A phenylalanine on a helix, just ahead of a glycine-rich loop, is the most distinctive residue of this site on CTC_01500, a bacterial UPF0145 protein. The binder is a 116-residue nanobody with three binding loops, CDR1 to CDR3. Every structure and binding outcome here is a computed prediction, not a laboratory measurement.

Target sequence: MILSNLSYIDNKELETINIVEGVCVFSKNVGKDIMASFKNVVGGEIKSYSEMVRDVKDTAVKKMVEEAKNLGADAVINIRYAMTSMSQGSTLAVIVSGTAVKVKGE

Starting nanobody: QVQLVESGGGLVQPGGRLRLSCAASGFTEDIIAMQWYRQSPGTERELVAAILISGGRTDYGDSVKGRFTISRDNAKTTVYLEMNSLKPEDTATYYCSAGTYQRKYWGRGTQVTVSS

In silico complex, binder last:
Amino acid sequence: MILSNLSYIDNKELETINIVEGVCVFSKNVGKDIMASFKNVVGGEIKSYSEMVRDVKDTAVKKMVEEAKNLGADAVINIRYAMTSMSQGSTLAVIVSGTAVKVKGE
Amino acid sequence: QVQLVESGGGLVQPGGRLRLSCAASGFTEDIIAMQWYRQSPGTERELVAAILISGGRTDYGDSVKGRFTISRDNAKTTVYLEMNSLKPEDTATYYCSAGTYQRKYWGRGTQVTVSS
Repeated sequence: MILSNLSYIDNKELETINIVEGVCVFSKNVGKDIMASFKNVVGGEIKSYSEMVRDVKDTAVKKMVEEAKNLGADAVINIRYAMTSMSQGSTLAVIVSGTAVKVKGE
Repeated sequence: QVQLVESGGGLVQPGGRLRLSCAASGFTEDIIAMQWYRQSPGTERELVAAILISGGRTDYGDSVKGRFTISRDNAKTTVYLEMNSLKPEDTATYYCSAGTYQRKYWGRGTQVTVSS
């Protein structure tokens, strides 16, 4: 699956299928509880907060890609990310969207 | 509906063994970690064992290290606790928990009693 934030793929003609989206929500308190369960690492740090945000983003992308695959897409273009915090910063939501397309002649 | 269902508890003699199971179902979110906790009357809930779903890293409470083993089914969200060399001090209600990015879920618990 080709992923791009551009509206085109070099030297390819595209057929638009549909918008596709992925959403993932993260709770900081749950992240702390998970990290506390693994105490053999210095400082108790299995994952930094940035690594957890990356995992949330990767999970949202995975969901979007599965939607695109179910539609028979070859690529997702126009990929956009949105991120918002809720509950005074204790909850993070990541939304990713894009356009599922088919590459003509494939 | 999200569910965590523990099984395998019971009455066993000192030095015995038990295997607990925790089956997770109805999850629409990826499970990141699963844990076993226990609680005896008059005590606080304590961590027994933990497993990180990605990579399979495990950790144990000091009082059970070397006697208990946490493991999981590779294809399913079922977690096991193999308990060997059981002592009367291991008598407790054992709870399974599962953490996603959004929340932590708890089972109803299963009783383990180690007695002559």

Numbering is sequential along each chain and follows no antibody scheme. Each step mutates the current lead, meaning the best nanobody so far.

## Step 1: Positions 30, 51 and 103

Q: The starting nanobody has no reliable position on the target, so its contacts are unknown. Are Asp30→His (CDR1), Ile51→Asp (CDR2) and Arg103→Lys (CDR3) a good or a bad idea for binding?

A: Neither, really. Predicted binding holds steady and the placement remains uncertain, so the start stays the current lead.

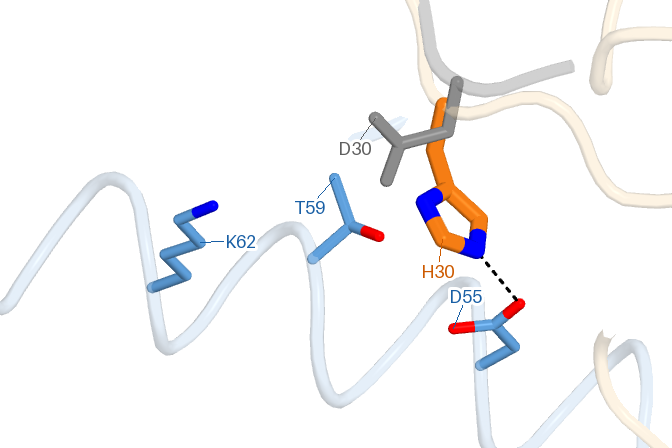
Asp30→His near target Asp55, Thr59 and Lys62, with the old side chain gray, the new one orange and target residues blue. Only one of the repeated predictions is pictured each time, with dashes for its possible hydrogen bonds; some don't hold up in repeat predictions, and the text doesn't count them.

## Step 2: Positions 50, 52 and 101

Q: Is a variant with Ala50→Asp and Leu52→Val in CDR2 and Tyr101→Glu in CDR3 an improvement or a regression?

A: A regression in predicted binding. It adds negative charge, but there is no trustworthy complex to show whether that matters.

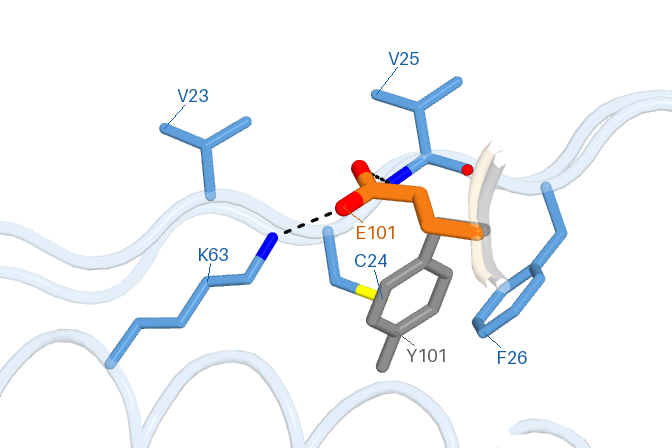
Tyr101→Glu near target Cys24, Phe26 and Lys63, with the old binder laid onto the new pose.

## Step 3: Positions 33, 35 and 57

Q: Should Ala33→Gln and Gln35→Ala in CDR1, with Arg57→Asn in CDR2, go into affinity maturation?

A: No; they seem to undermine modelled binding. The nanobody still finds no definite site, leaving the cause unknown.

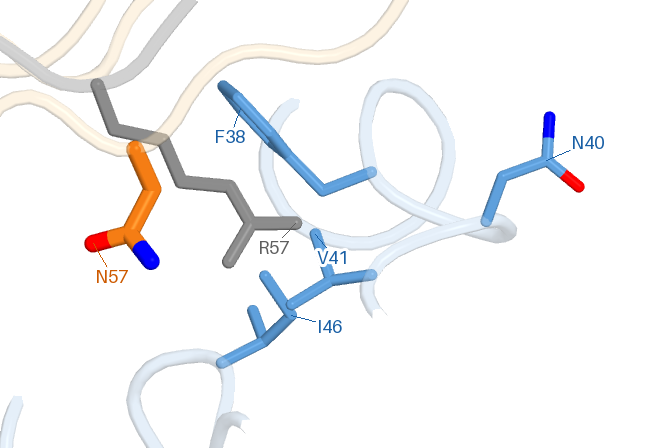
Arg57→Asn near target Phe38, Asn40 and Val41.

## Step 4: Positions 51, 102 and 104

Q: Is the effect of Ile51→Glu in CDR2, with Gln102→Val and Lys104→Asn in CDR3, positive, negative or null?

A: Negative for predicted affinity, with no dependable contacts to explain it.

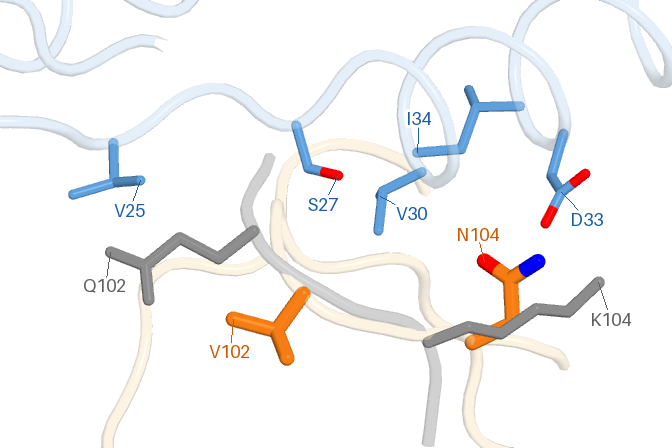
Gln102→Val and Lys104→Asn near target Ser27, Val30 and Asp33.

## Step 5: Position 59

Q: Asp59→Gly removes an acidic side chain from CDR2. Good idea or bad?

A: Neither. Computed binding is about the same, the docking is unresolved, and the start remains the current lead.

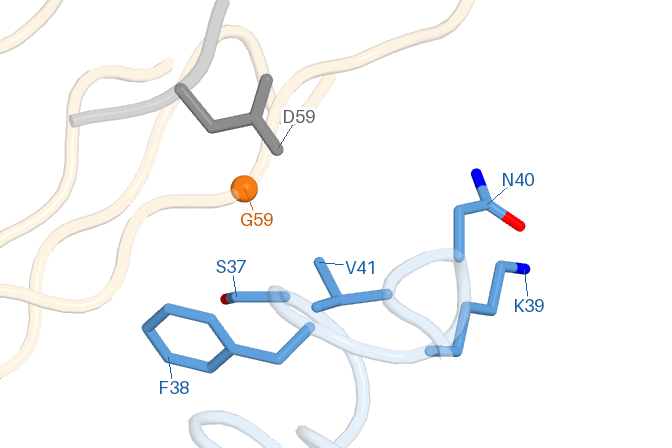
Asp59→Gly near target Phe38, Lys39 and Asn40.

## Step 6: Positions 51, 99 and 101

Q: Do Ile51→Val in CDR2 and Gly99→Ile and Tyr101→Phe in CDR3 make an improvement or a regression?

A: A predicted improvement, and the variant becomes the current lead. A well-defined complex appears. Binder Ile99 rests against target Val30, Asp33 and Ile34. Binder Phe101 nestles among target Cys24, Phe26, Asp55, Val56 and Thr59, and its backbone hydrogen-bonds to that of target Ser27. Binder Val51 only grazes target Phe38. A more hydrophobic CDR3 plausibly suits these largely nonpolar patches, though no mutation can be credited alone.

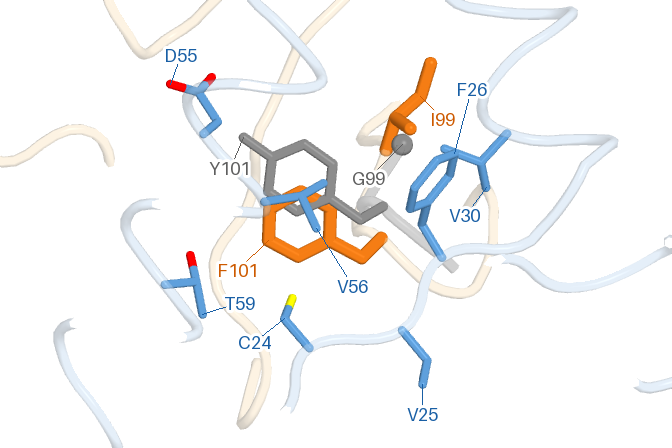
Tyr101→Phe and Gly99→Ile near target Cys24, Phe26, Val30 and Val56.

## Step 7: Positions 51, 59 and 101

Q: Binder Val51 brushes target Phe38, binder Asp59 touches that residue and hydrogen-bonds to the target Lys39 backbone, and binder Phe101 lies against target Phe26. Should Val51→Gly, Asp59→Leu and Phe101→Tyr go forward?

A: No; they seem to undermine predicted binding severely, and the defined complex is lost. Leucine's side chain cannot hydrogen-bond, while tyrosine brings a hydroxyl to a mostly nonpolar patch. Either could contribute, as could the flexibility of glycine.

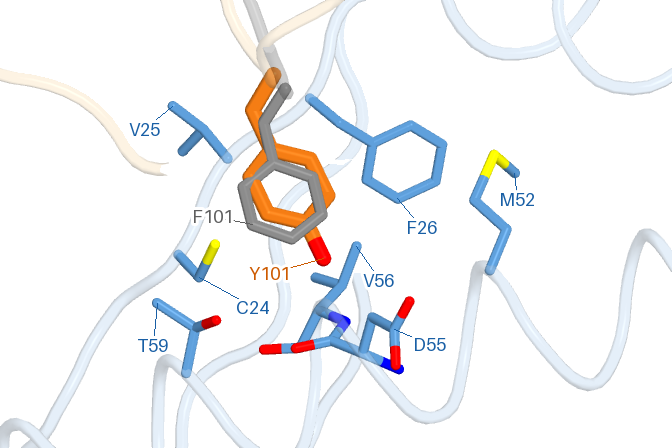
Phe101→Tyr near target Phe26, Met52 and Val56, with the variant laid onto the earlier design's pose.

## Step 8: Positions 33, 52 and 101

Q: Binder Leu52 presses on target Ile34 and Phe38, which binder Ala33 only skims, and binder Phe101 covers the patch around target Phe26. Is the effect of Ala33→Gly, Leu52→Ile and Phe101→Trp positive, negative or null?

A: Negative for computed affinity. The placement becomes uncertain. Tryptophan may be too bulky here, but its effect is not separated from the others.

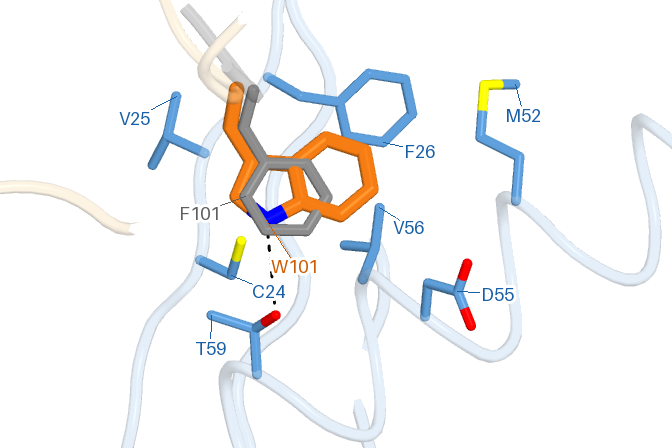
Phe101→Trp near target Cys24, Phe26 and Val56.

## Step 9: Positions 52, 100 and 101

Q: Binder Leu52 and Phe101 meet target Phe38 and Phe26 respectively, while Thr100 in CDR3 just reaches target Val30. Are Leu52→Glu, Thr100→Leu and Phe101→Ser a good or a bad idea?

A: A bad idea as a set: predicted binding drops, and no convincing complex forms. Placing polar side chains on both hydrophobic patches is a likely cause.

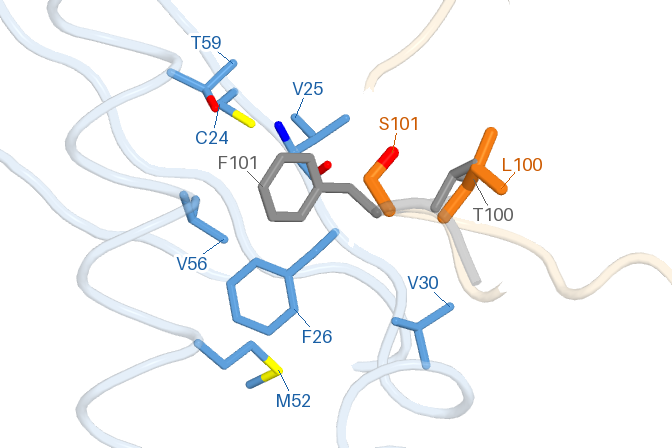
Phe101→Ser and Thr100→Leu near target Phe26, Val30 and Val56, with the variant laid onto the earlier design's pose.

## Step 10: Positions 57, 58 and 101

Q: In CDR2, Arg57 leans on target Phe38 and Thr58 grazes it, while binder Phe101 sits between a target strand and helix. Do Arg57→Leu, Thr58→Trp and Phe101→Val bring improvement or regression?

A: Regression in modelled binding. The nanobody cannot be placed reliably, perhaps because packing is disturbed in both loops at once.

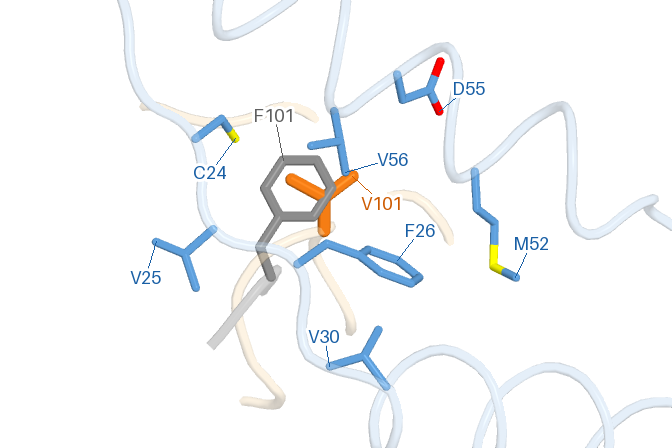
Phe101→Val near target Phe26, Met52 and Val56.

## Step 11: Position 54

Q: Ser54 in CDR2 hydrogen-bonds to target Asp55. Should Ser54→Gln go into affinity maturation?

A: It is optional; predicted binding seems unaffected, and the current lead keeps serine. Glutamine rests against target Asp55 without the hydrogen bond, while binder Asp59 gains one to target Asn40. The changes may cancel, or the serine's bond may be worth little.

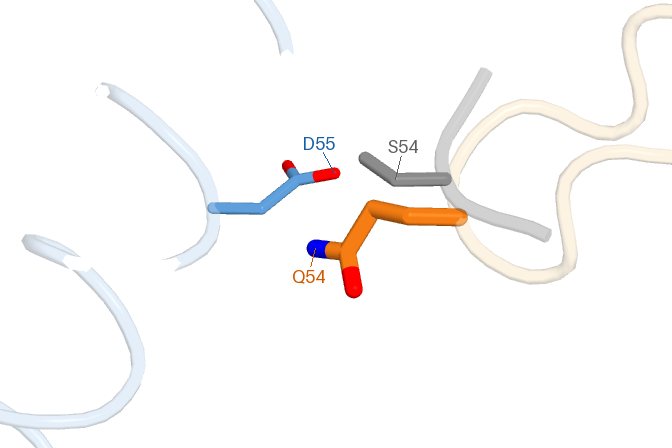
Ser54→Gln beside target Asp55.

## Step 12: Position 57

Q: Binder Arg57 lies against target Phe38. Is the effect of Arg57→Pro positive, negative or null?

A: Null for predicted affinity, so arginine stays. Proline makes only glancing contact with target Phe38 and Glu45, suggesting that the arginine's packing adds little in this design.

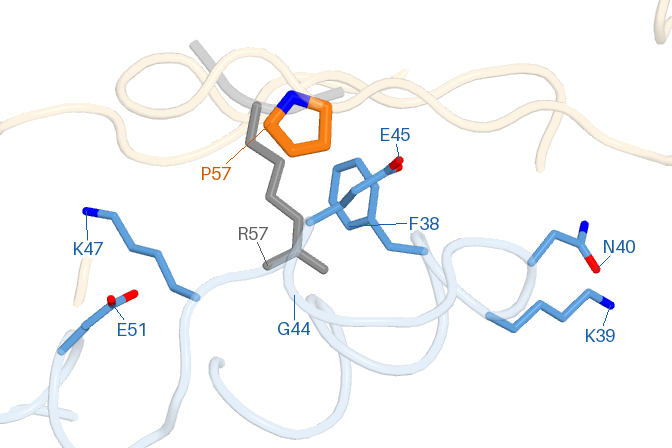
Arg57→Pro near target Phe38, Glu45, Lys47 and Glu51.

## Step 13: Position 100

Q: Binder Thr100 has only marginal contact with target Val30. Is Thr100→Leu alone an improvement or a regression?

A: A large predicted improvement, and it joins the current lead. Leucine also hardly meets target Val30, so its own contacts do not explain the gain. Elsewhere, binder Ile32 now touches target Met52, binder Leu52 reaches target Ser48, and binder Arg57 approaches the like-charged target Lys47. Leucine may act indirectly, adjusting how the nanobody sits. It was also part of the losing set in step 9, a reminder that a group can mask a useful mutation.

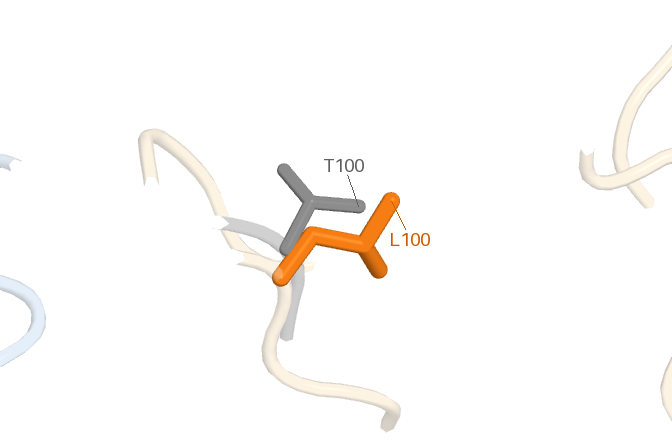
Thr100→Leu, with no target residue close enough to be drawn.

## Step 14: Positions 30, 57 and 103

Q: Binder Asp30 skims target Thr59 and Lys62, and binder Arg103 skims target Val30. Binder Arg57 now lies along target Phe38 and Lys47 and forms a salt bridge with target Glu51. Are Asp30→Glu, Arg57→Gln and Arg103→Tyr a good or a bad idea?

A: A bad idea; predicted binding drops sharply. Binder Glu30 sits near the similarly negative target Asp55, binder Gln57 touches target Val41 with no salt bridge, and binder Tyr103 stays peripheral. Binder Leu52 also loses target Glu51, and binder Asp59 loses its bond to the target Val41 backbone. Poorer charge matching is a plausible cause, although step 12 shows that an earlier lead tolerates losing the arginine.

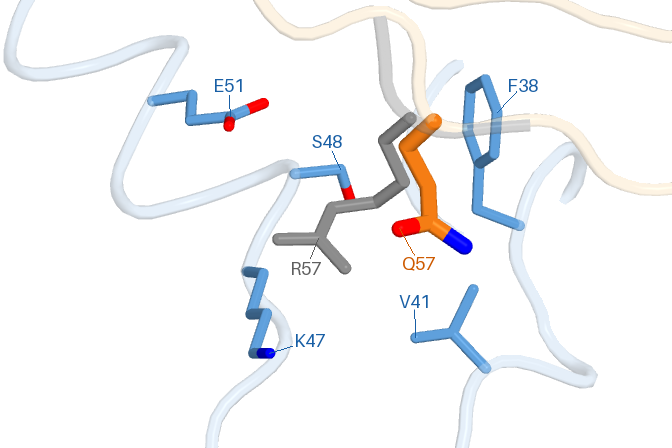
Arg57→Gln near target Phe38, Val41, Lys47 and Glu51.

## Step 15: Position 101

Q: Binder Phe101 contacts target Cys24, Phe26, Asp55, Val56 and Thr59, with a backbone bond to target Ser27. Should Phe101→Val go forward by itself?

A: No; it seems to undermine computed binding badly, leaving no reliable complex. Here the loss belongs to one mutation. Being hydrophobic is evidently not enough, and valine, which branches close to the backbone, may be a poor shape for this spot.

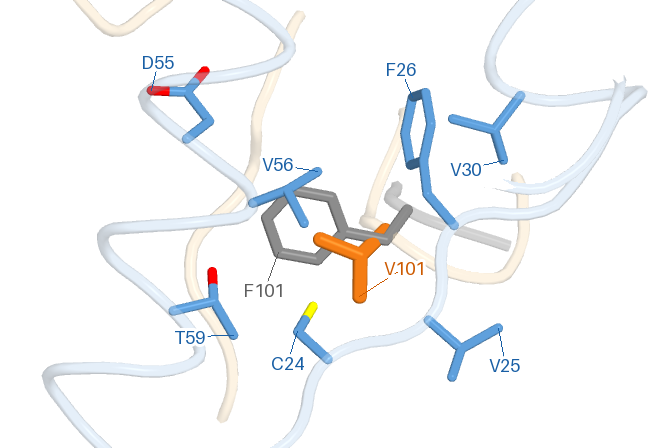
Phe101→Val near target Cys24, Phe26, Val56 and Thr59.

## Step 16: Positions 52, 55 and 101

Q: Binder Leu52 touches target Ile34, Phe38, Ser48 and Glu51, Gly55 in CDR2 has no consistent partner, and binder Phe101 occupies the patch around target Phe26. Is the effect of Leu52→Ile, Gly55→Ser and Phe101→Pro positive, negative or null?

A: Positive for predicted affinity, and all three enter the current lead. Binder Ile52 retains target Phe38 and Glu51, and binder Ser55 hydrogen-bonds to that glutamate. Binder Pro101 keeps target Cys24, Phe26 and Val56, along with the backbone bond to Ser27. Binder Glu29 gains a salt bridge with target Lys63, while binder Arg57 leaves target Phe38 and no longer brings its charge close to target Lys47.

Proline's ring may hold the loop in a fitting shape where valine cannot, and the new polar contacts may help. Their separate shares are unknown.

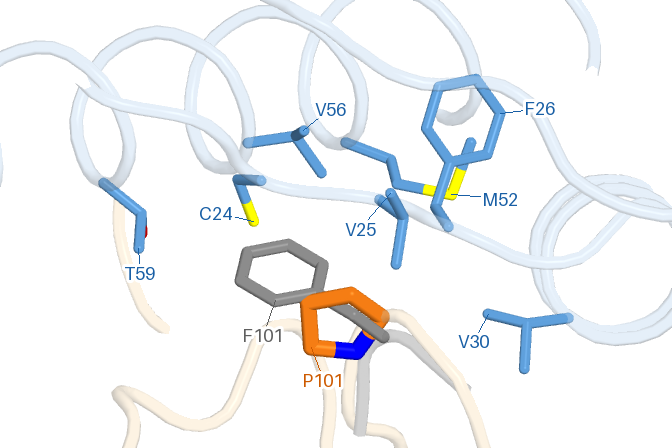
Phe101→Pro near target Cys24, Phe26 and Val56.

## Step 17: Positions 52, 99 and 101

Q: Binder Ile52 meets target Phe38 and Glu51, binder Ile99 meets target Val30, Asp33 and Ile34, and binder Pro101 sits by target Phe26. Do Ile52→Leu, Ile99→Ala and Pro101→Phe give an improvement or a regression?

A: A large regression in predicted binding. Binder Ala99 reaches only target Ile34, and binder Leu52 only target Phe38, while Phe101 resumes its former contacts. Binder Ile32 shifts from target Met52 to Ile34, which binder Ala33 also meets, and the hydrogen bonds from binder Ser55 and Tyr60 disappear. Since Leu52 and Phe101 both serve in earlier leads, suspicion falls on the shortened side chain at 99, though it is not tested alone.

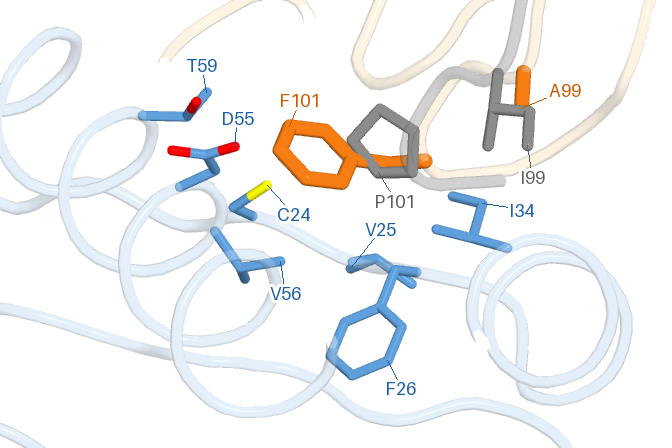
Pro101→Phe and Ile99→Ala near target Phe26, Ile34 and Val56.

## Step 18: Positions 52, 59 and 101

Q: Binder Asp59 hydrogen-bonds to the backbone of target Lys39, Asn40 and Val41, while binder Ile52 and Pro101 rest on target Phe38 and Phe26 respectively. Should Ile52→Asn, Asp59→Val and Pro101→Asn go into affinity maturation?

A: No; they seem to weaken predicted binding greatly, and the nanobody loses its defined position. The likely reason is a mismatch in chemistry, with polar amides facing nonpolar surfaces and valine unable to bond to the loop through its side chain.

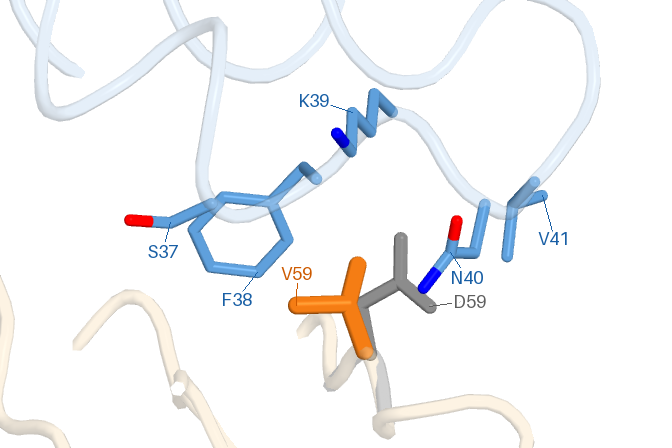
Asp59→Val near target Lys39, Asn40 and Val41, with the variant laid onto the earlier design's pose.

## What the target wants

The best design comes from step 16 and is predicted to bind far better than the start. It carries Ile51→Val, Leu52→Ile, Gly55→Ser, Gly99→Ile, Thr100→Leu and Tyr101→Pro.

Final nanobody: QVQLVESGGGLVQPGGRLRLSCAASGFTEDIIAMQWYRQSPGTERELVAAVIISSGRTDYGDSVKGRFTISRDNAKTTVYLEMNSLKPEDTATYYCSAILPQRKYWGRGTQVTVSS

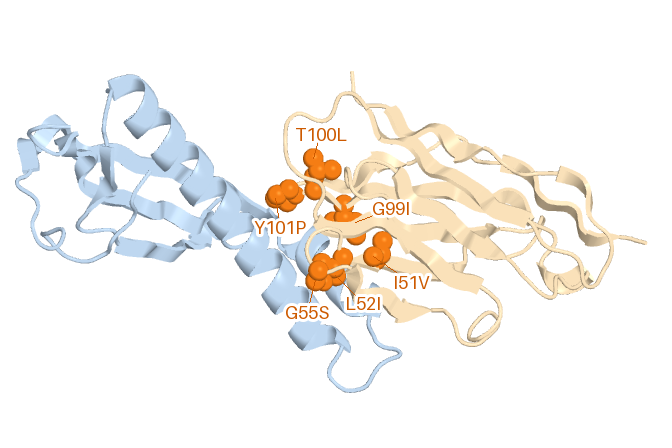
The final complex, with the target pale blue, the binder pale orange and side chains that differ from the start as orange spheres.

The predictions favor a hydrophobic stretch in CDR3. Isoleucine at 99 covers target Val30 and Ile34, and leucine at 100 helps greatly despite little direct contact. Proline or phenylalanine at 101 fits against target Cys24, Phe26 and Val56 while pairing its backbone with target Ser27.

In CDR2, they favor isoleucine or leucine at 52 against target Phe38, which binder Ala50 also touches, and aspartate at 59 to bond with the backbone of the adjoining target loop. Around this core, the best model matches charges: binder Glu29, Asp30, Arg57 and Lys104 pair with target Lys63, Lys62, Glu51 and Asp33 respectively. Binder serines 54 and 55 add hydrogen bonds to target acids, though positions 54 and 57 each tolerate a substitution in an earlier lead.

The clearest thing to avoid is valine at 101. With less certainty, because the mutations come in groups, the predictions also disfavor polar or oversized residues at 101, polar residues at 52, alanine at 99, hydrophobic replacements at 59, and an acidic side chain reaching toward target Asp55.